# Swapping side chains on a minibinder for a DUF4325 protein

The target was a DUF4325 domain-containing protein from Gammaproteobacteria.

Target sequence: MIKTITIVNDFSQSPYGRNEDDVTPEEYKNTGKAFRETLLAPALRDKSNDKVIVVLTGYNRYGRSFLDEAFGGLIRKDGFTYQELLKRLEYKHDTVKSIVNLISERLVKAAKDLGQLPDEDI

Starting binder: QSFFESEPEDIKDIIMQIEFELEEAQELMDRLQAMIQNGEDGEDIRRVRVRLEETLIDIEEDIEKLASMHEQQ

Co-folded model of the target and the binder:
């Protein structure tokens, strides 16, 4: 099964901030931590989902802190491995290429920080 | 596949990202000013200040990307 999460439709029209430390309590629901904990990580833990596709289209002002917490946090906080995510996670933005590239960079950095970086045999 | 895919960014891609970051920074500055003028809670003000600081760092990183692309030309 393929699970699709469209952030602006399924989570927040104003994704904002990393976690409790950089938003007001009312804004916590919009953070990268809230997105990861309530939608993204649960979807990935559900092994009936062969793929989880995150659609970021519809919003253009994602900060590095949001993306790092939401995606890098999968490896740092939720125990996913980089290799599992390569098989099961996709993400896209139809118009802002930099958002997709930032996510890729954050996943690599989290994997390197935890010693999970895959072999050099690509 | 062994790595998540990415596409090469050109100058216009990086400028577009900076433009979005500048819009965010402006909104955060306006919000901070309003919060201070209204005497809002000091912890909430600090949290918004941290977010603005992070946005400014993001802008600086993207400006550095532009500089390195120019130097390569």
């Amino acid at each position: 099964m393929i699970k699709t999460i469209t952030i602006v439709n399924d989570f927040s029209q104003s994704p904002y901030g990393r976690n409790e430390d950089d938003v007001t309590p009312e804004e916590y629901k919009n953070t990268g931590k809230a997105f990861r904990e309530t939608l993204l990580a649960p979807a990935l833990r559900d092994k009936s989902n062969d793929k989880v596709i995150v659609v970021l289209t519809g919003y253009n002002r994602y900060g590095r802190s949001f993306l790092d917490e939401a995606f890098g946090g999968l490896i740092r906080k939720d125990g996913f491995t980089y290799q599992e995510l390569l098989k099961r996670l996709e993400y896209k933005h139809d118009t802002v290429k930099s958002i997709v590239n930032l996510i890729s960079e954050r996943l690599v950095k989290a994997a390197k920080d935890l010693g999970q970086l895959p072999d050099e045999d690509i | 596949q062994s790595f998540f895919e990415s596409e090469p960014e050109d100058i216009k891609d990086i400028i577009m990202q900076i433009e979005f970051e500048l819009e965010e920074a402006q909104e955060l500055m306006d919000r901070l000013q309003a919060m201070i003028q209204n005497g809002e809670d000091g912890e909430d003000i600090r949290r918004v200040r941290v977010r603005l600081e992070e946005t400014l760092i993001d802008i600086e990183e993207d400006i550095e990307k532009l500089a390195s692309m120019h130097e390569q030309q």

Every structure and change in binding described here was predicted by computation, and none was measured.

## Along the binder's second helix

The first candidate, Glu7Asp + Arg47Glu, came out far behind the starting design in predicted binding. Binder loop residue Glu7 had formed a salt bridge with target Lys97, while Arg47, in helix 2, had rested against target Asp22 and Val23. The candidate could not be placed reliably on the target. A shorter acid may have struggled to reach the lysine, and a new negative charge may have repelled the aspartate.

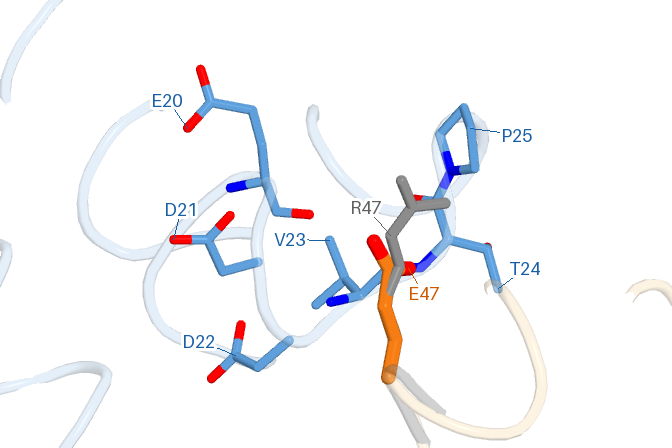
Arg47Glu, overlaid on the earlier pose near target Asp21, Asp22 and Val23, with the old side chain gray, the new one orange and target residues blue. Here and below, any dashes link polar atoms that lie close in one sampled model; the text follows the consensus of the predictions, so the two can differ.

Changing the binder by Leu28Phe + Asp58Ser severely impaired modelled binding. Leu28, in helix 1, had leaned on target Tyr16, and Asp58, in helix 2, had held target Arg64 by both its charge and its backbone. No dependable complex emerged. Serine cannot make a salt bridge, though crowding by the larger phenylalanine could also have been responsible.

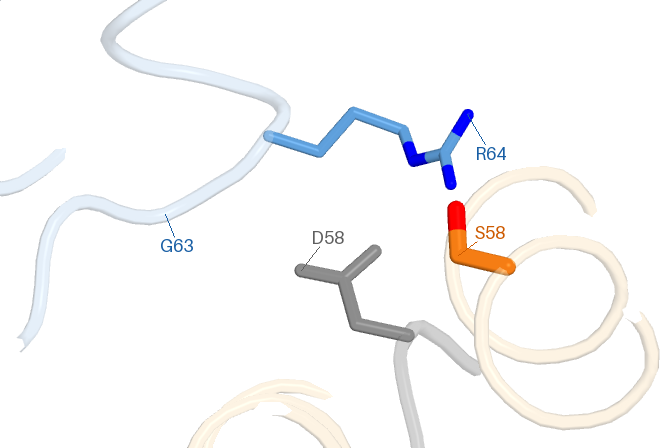
Asp58Ser beside target Gly63 and Arg64.

With Glu54Lys, predicted affinity held about steady, so the starting sequence remained the working design. This helix 2 swap turned a close approach of like charges into a salt bridge with target Asp22. Elsewhere, however, binder Phe3, Phe4 and Phe20 each lost some packing, which may have cancelled the benefit.

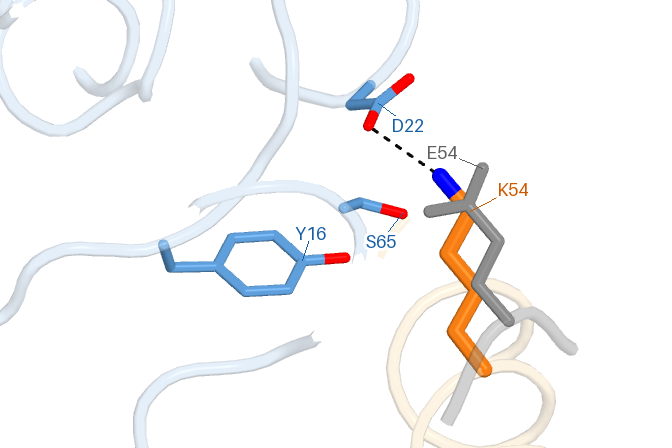
Glu54Lys with target Tyr16, Asp22 and Ser65.

Asp44Asn + Val50Arg, both in helix 2, was predicted to finish roughly level with the working design and was not kept. Asn44 lay against target Thr24 just as the aspartate had. Arg50 formed a salt bridge with target Asp22, which valine had only grazed, but binder Phe20 and Leu28 came away from target Arg61 and Tyr16, respectively, perhaps offsetting it.

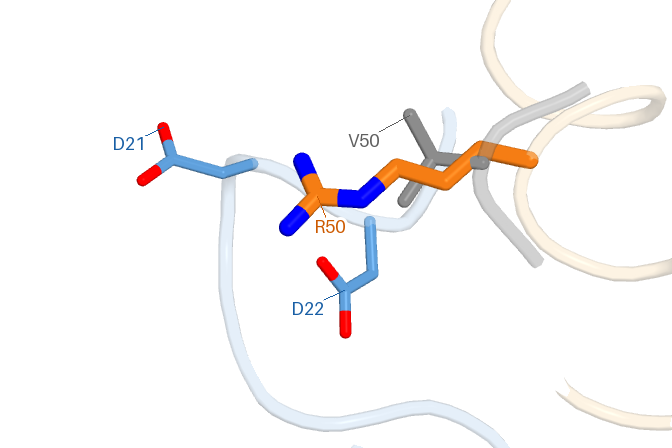
Val50Arg next to target Asp21 and Asp22.

## Around target Ser98 and Arg61

The binder was next changed by Glu9Arg + Glu54Ser, and computed binding suffered. In the loop, Arg9 gave up a hydrogen bond to target Ser98 for a salt bridge with target Glu105. Ser54 removed the negative charge near target Asp22 but only brushed target Ser65. The binder also shifted, and its Phe4 left target Leu85 and Leu89, suggesting that lost hydrophobic packing outweighed the new charge pair.

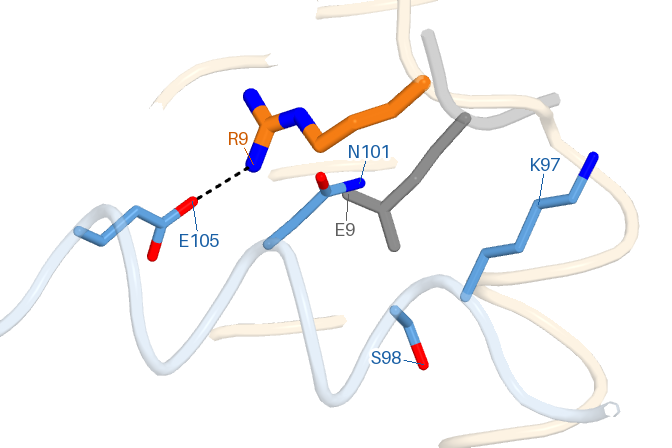
Glu9Arg among target Lys97, Ser98, Asn101 and Glu105.

Predicted affinity rose with Asp13Glu + Phe20Tyr, and this helix 1 pair entered the working design. Asp13 had paired with the charge of target Lys97. The longer Glu13 instead lay against target Val96 and Ser98 and hydrogen-bonded to the backbone of Lys97 and Ser98. Tyr20 stayed against target Asn60 and Arg61, losing Val96 but adding a backbone hydrogen bond to Arg61. The target's backbone may be a steadier partner for an acid than a flexible lysine, although either swap could have supplied the gain.

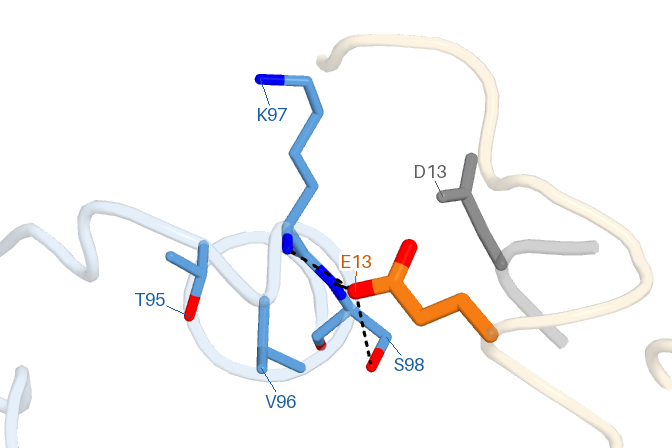
Asp13Glu alongside target Thr95, Val96, Lys97 and Ser98.

Glu23Asp + Asp44Glu landed far behind the new working design in the predictions. Binder Glu23 had just acquired a salt bridge to target Arg61, and Asp44 had sat against target Thr24. Both swaps preserved charge, yet the binder's position became uncertain. Side-chain length therefore seemed to matter at one or both sites.

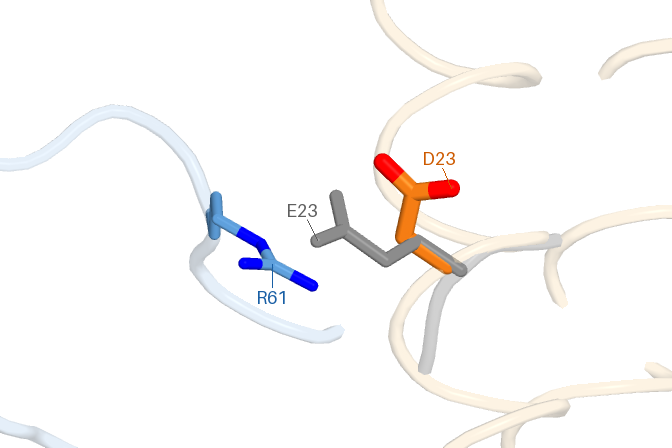
Glu23Asp, superimposed on the earlier pose beside target Arg61.

## Target Tyr16, Asp22 and their surroundings

Introducing Leu28Ala + Arg51Gln brought a large loss of modelled binding. By then Leu28 only skimmed target Tyr16. Arg51, in helix 2, was much more involved: it lay across target Tyr16, Gly17 and Asp22, formed a salt bridge with that aspartate and hydrogen-bonded to target Ser65. No convincing bound arrangement was found. The shorter, neutral glutamine was the likelier cause, though it was not tried alone.

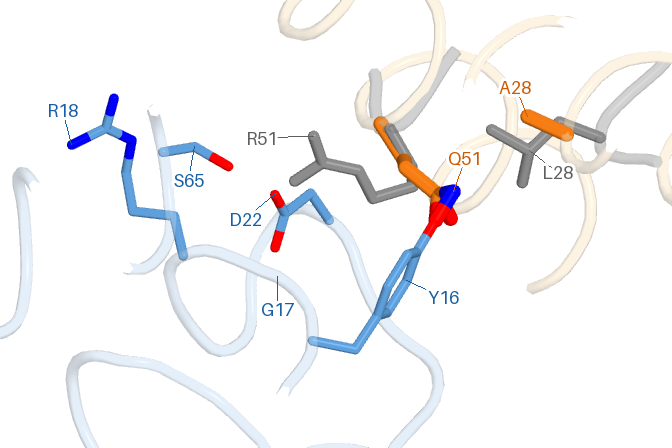
Arg51Gln and Leu28Ala with target Tyr16, Gly17, Arg18, Asp22 and Ser65.

With Phe4Tyr + Arg51Glu, expected affinity fell sharply. Binder Phe4 had nestled against target Tyr82, and tyrosine added a hydroxyl that a greasy site might not accommodate. Glu51 put an acid where arginine had paired with target Asp22. Repulsion was a plausible explanation, but there was no trustworthy structure to check it against.

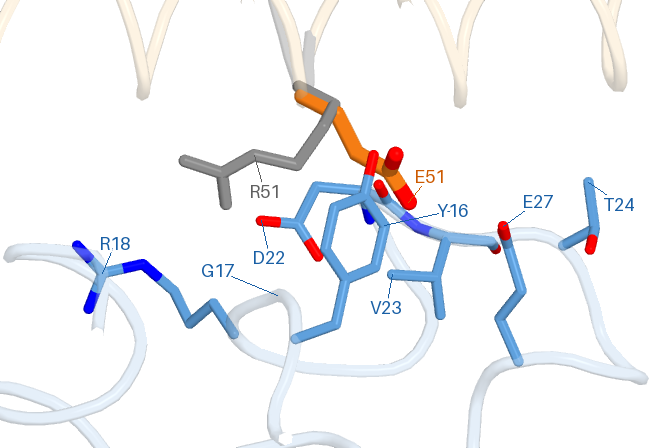
Arg51Glu, laid over the earlier pose near target Tyr16, Gly17, Arg18 and Asp22.

Glu13Ala + Glu24Tyr was predicted to trail the working design by a wide margin. Ala13 made no lasting contact, giving up the hydrogen bonds to the backbone of target Lys97 and Ser98. Further along helix 1, Tyr24 rested on target Tyr16 where glutamate had hydrogen-bonded to it. Aromatic packing apparently could not make up for the missing polar contacts.

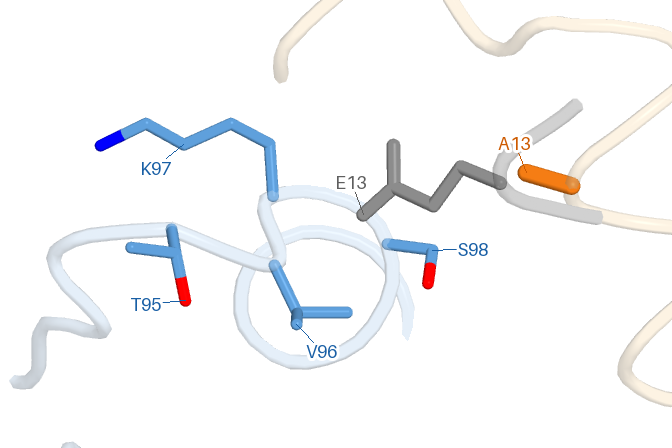
Glu13Ala facing target Val96, Lys97 and Ser98.

Ser2Pro + Glu54Pro greatly weakened computed binding. Binder Ser2 had made only glancing contact with target Ile122, whereas Glu54 had a salt bridge to target Arg18 in the working design. The candidate found no clear seat on the target. Proline at 54 removed that charge and probably disturbed helix 2, since it lacks the backbone hydrogen that helical bonding requires.

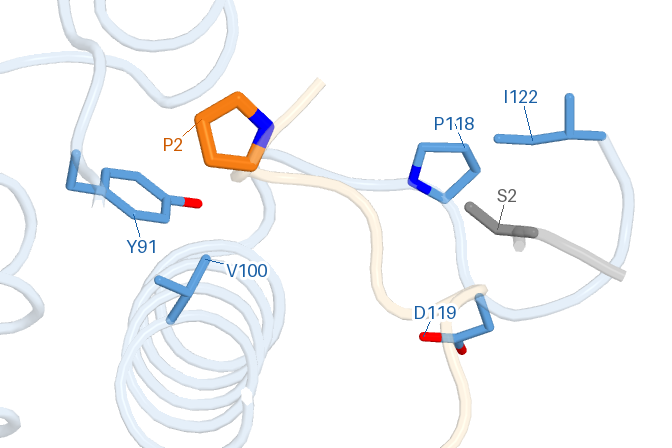
Ser2Pro, overlaid on the earlier pose near target Tyr91, Pro118, Asp119 and Ile122.

Through Glu24Asp + Val50Asn + Ala67Glu, predicted affinity increased, and all three swaps were carried forward. Asp24 exchanged the hydrogen bond to target Tyr16 for a salt bridge with target Arg61. Asn50 kept valine's contact with target Asp22 and added a hydrogen bond to the backbone of target Asp21, something valine's side chain cannot do. Binder position 67 had no stable contact before or after, so the other two swaps offered the more direct explanation.

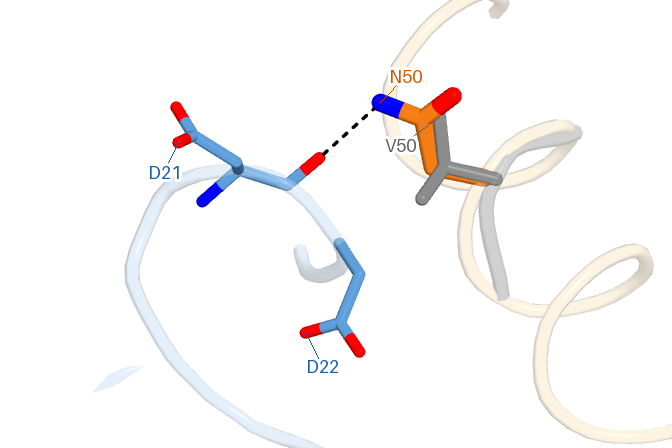
Val50Asn beside target Asp21 and Asp22.

## The binder's opening loop and first helix

Phe3Tyr + Met29Lys came out ahead in predicted binding and became the working design. In the loop, Tyr3 retained the ring's contacts with target Val108 and Leu117 and also reached target Tyr82. Position 29, in helix 1, did not engage the target as either residue. The added packing may have helped, or lysine may have suited the helix surface better.

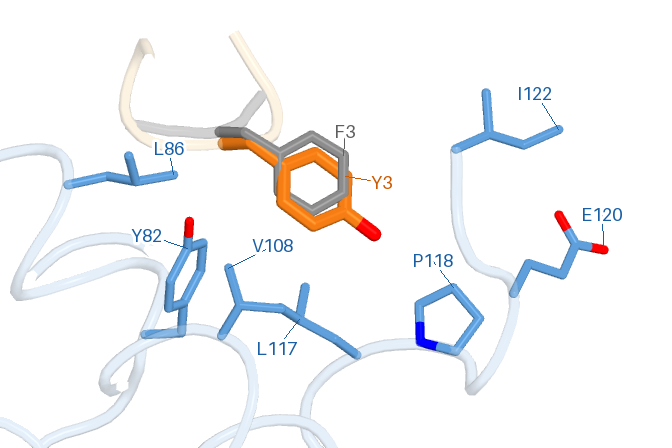
Phe3Tyr among target Tyr82, Leu86, Val108 and Leu117.

Altering the binder by Glu9Gln + Glu13Ile + Asp58Asn badly impaired modelled binding. Gln9 let go of target Ser98 and Asn101. Ile13 still touched target Ser98, but its hydrocarbon side chain could not hydrogen-bond to the backbone there. Asn58 stayed against target Arg64 while losing the bond to that residue's backbone. Each swap removed an acid and some hydrogen bonding, so the damage may have been shared.

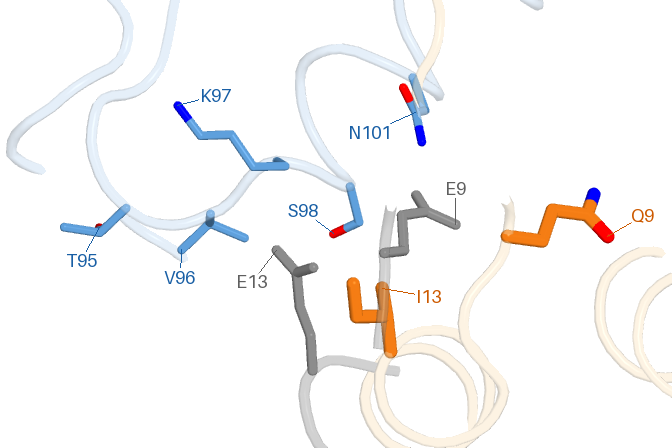
Glu13Ile and Glu9Gln with target Val96, Lys97, Ser98 and Asn101.

With Glu5Val + Glu13Phe, computed affinity fell. Binder position 5 had only a faint contact with target Ser104 either way. Phe13 settled against target Thr95 and Val96 but lacked glutamate's bonds to the neighboring backbone. Together with the alanine and isoleucine candidates, this suggested that position 13 needed a hydrogen-bond acceptor more than bulk.

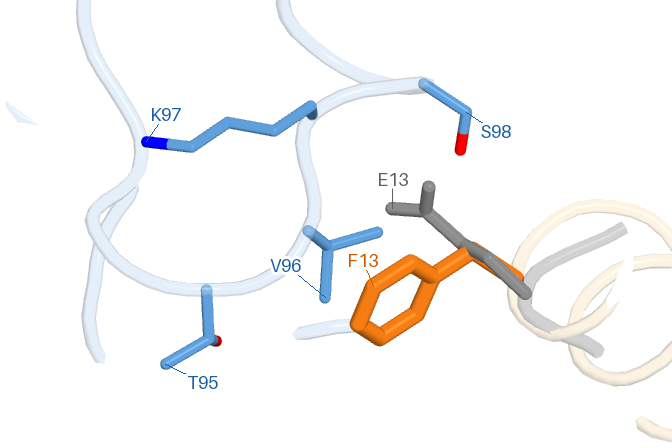
Glu13Phe next to target Thr95, Val96, Lys97 and Ser98.

## Across the faces of both helices

Arg47Val + Arg51Leu + Asp58Asn was predicted to fall far short of the working design. Binder Arg47 had stretched along target Asp21, Asp22 and Val23 and hydrogen-bonded to the backbone of target Glu20. Arg51 had paired with target Asp22, and Asp58 had gripped target Arg64. No reliable complex was obtained, plausibly because hydrophobic residues suited the acidic loop poorly, though Asn58 may have contributed.

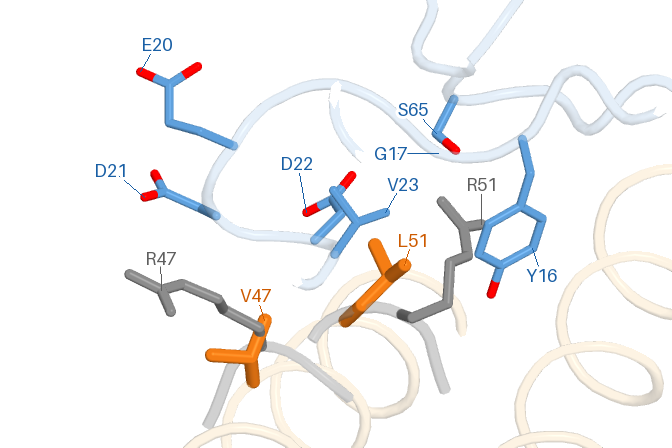
Arg51Leu and Arg47Val near target Tyr16, Glu20, Asp21, Asp22 and Ser65.

The single swap Gln17Phe enhanced predicted binding and was kept. In helix 1, Gln17 had hydrogen-bonded to the backbone of target Asn60. The phenylalanine ring instead tucked against target Val96, Ser98, Ile99 and Leu102, and covering this largely hydrophobic patch probably repaid the lost bond. Nearby, binder Met16 met target Val96, while binder Glu9 and Glu13 gained hydrogen bonds to target Ser98.

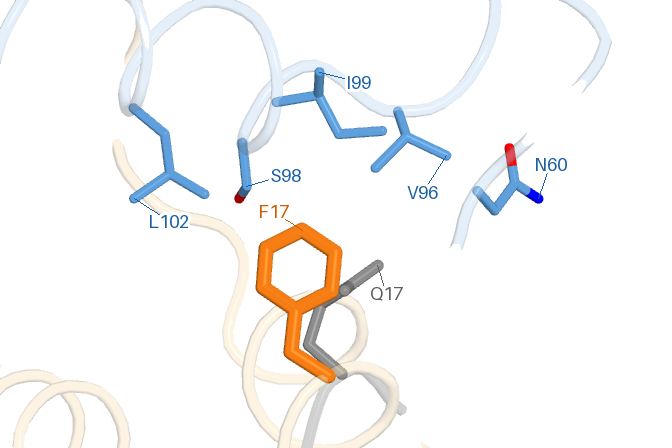
Gln17Phe with target Asn60, Val96, Ser98, Ile99 and Leu102.

Ile59Thr + Gln73Gly left expected affinity about where it was, and neither swap was adopted. Position 59 in helix 2 and position 73 at the binder's tail had no persistent target contact before or after, which fit the result. Binder Glu54 slipped off target Ser65 at little apparent cost.

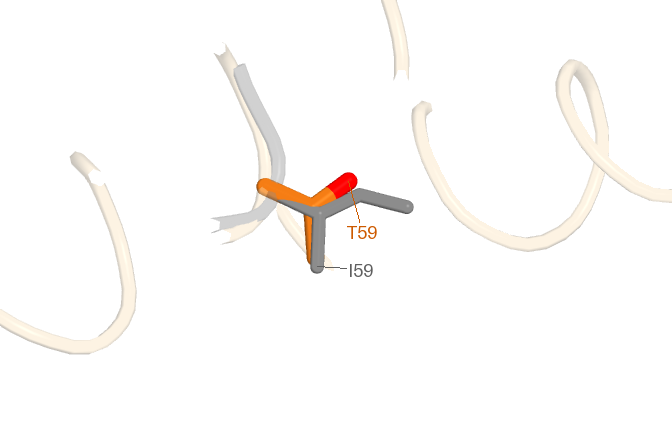
Ile59Thr, with no target residue near enough to be drawn.

Glu54Ile + Lys65Gln came out behind the working design in modelled binding. These helix 2 swaps removed like-charge encounters with target Asp22 and Arg64, but also the salt bridges from Glu54 to target Arg18 and from Lys65 to target Glu105. Farther away, binder Phe4 lost its hold on target Tyr82 and Leu85. Relieving the repulsion seemed to cost more than it returned.

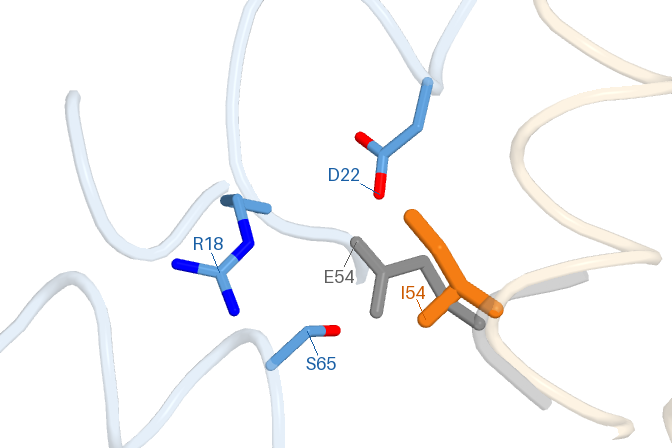
Glu54Ile beside target Arg18, Asp22 and Ser65.

## What the target wants from a binder

The best design overall combined Phe3Tyr + Asp13Glu + Gln17Phe + Phe20Tyr + Glu24Asp + Met29Lys + Val50Asn + Ala67Glu. It was predicted to bind far better than the start, with a confidently modelled interface.

Final binder: QSYFESEPEDIKEIIMFIEYELEDAQELKDRLQAMIQNGEDGEDIRRVRNRLEETLIDIEEDIEKLESMHEQQ

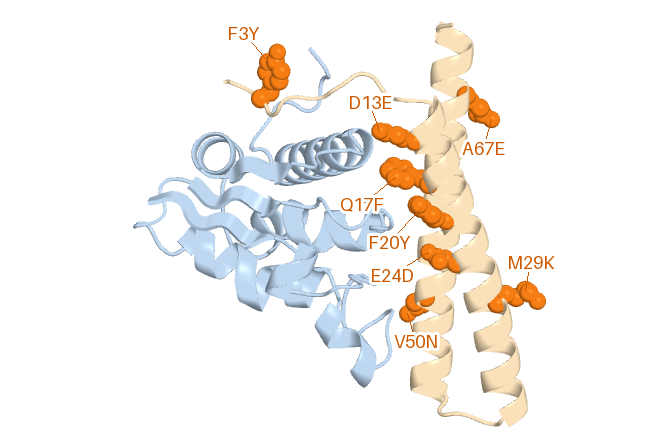
The whole final complex, with the target pale blue, the binder pale orange and side chains that differ from the start shown as orange spheres.

The predictions favored aromatic rings where the target was hydrophobic. Binder Phe4 sat among target Tyr82, Tyr91 and nearby leucines, and binder Phe17 covered the patch around target Val96, Ile99 and Leu102. Phe17 was the only gain traced to a single swap, so the other preferences were less certain.

At polar sites, the predictions favored matching charge and suitable reach. That meant glutamate at binder position 13 for the backbone of target Lys97 and Ser98, binder Tyr20, Glu23 and Asp24 around target Arg61, and acids at binder positions 21, 58, 61 and 62 around target Arg64. The target's acidic Glu20 to Asp22 stretch was best served by arginines at binder positions 47 and 51, with asparagine at 50.

The predictions argued against candidates that replaced those arginines, neutralized binder Asp58, made position 13 hydrophobic or put proline in helix 2. They also gave little reason to chase an extra salt bridge or remove a local repulsion when existing packing was lost along the way.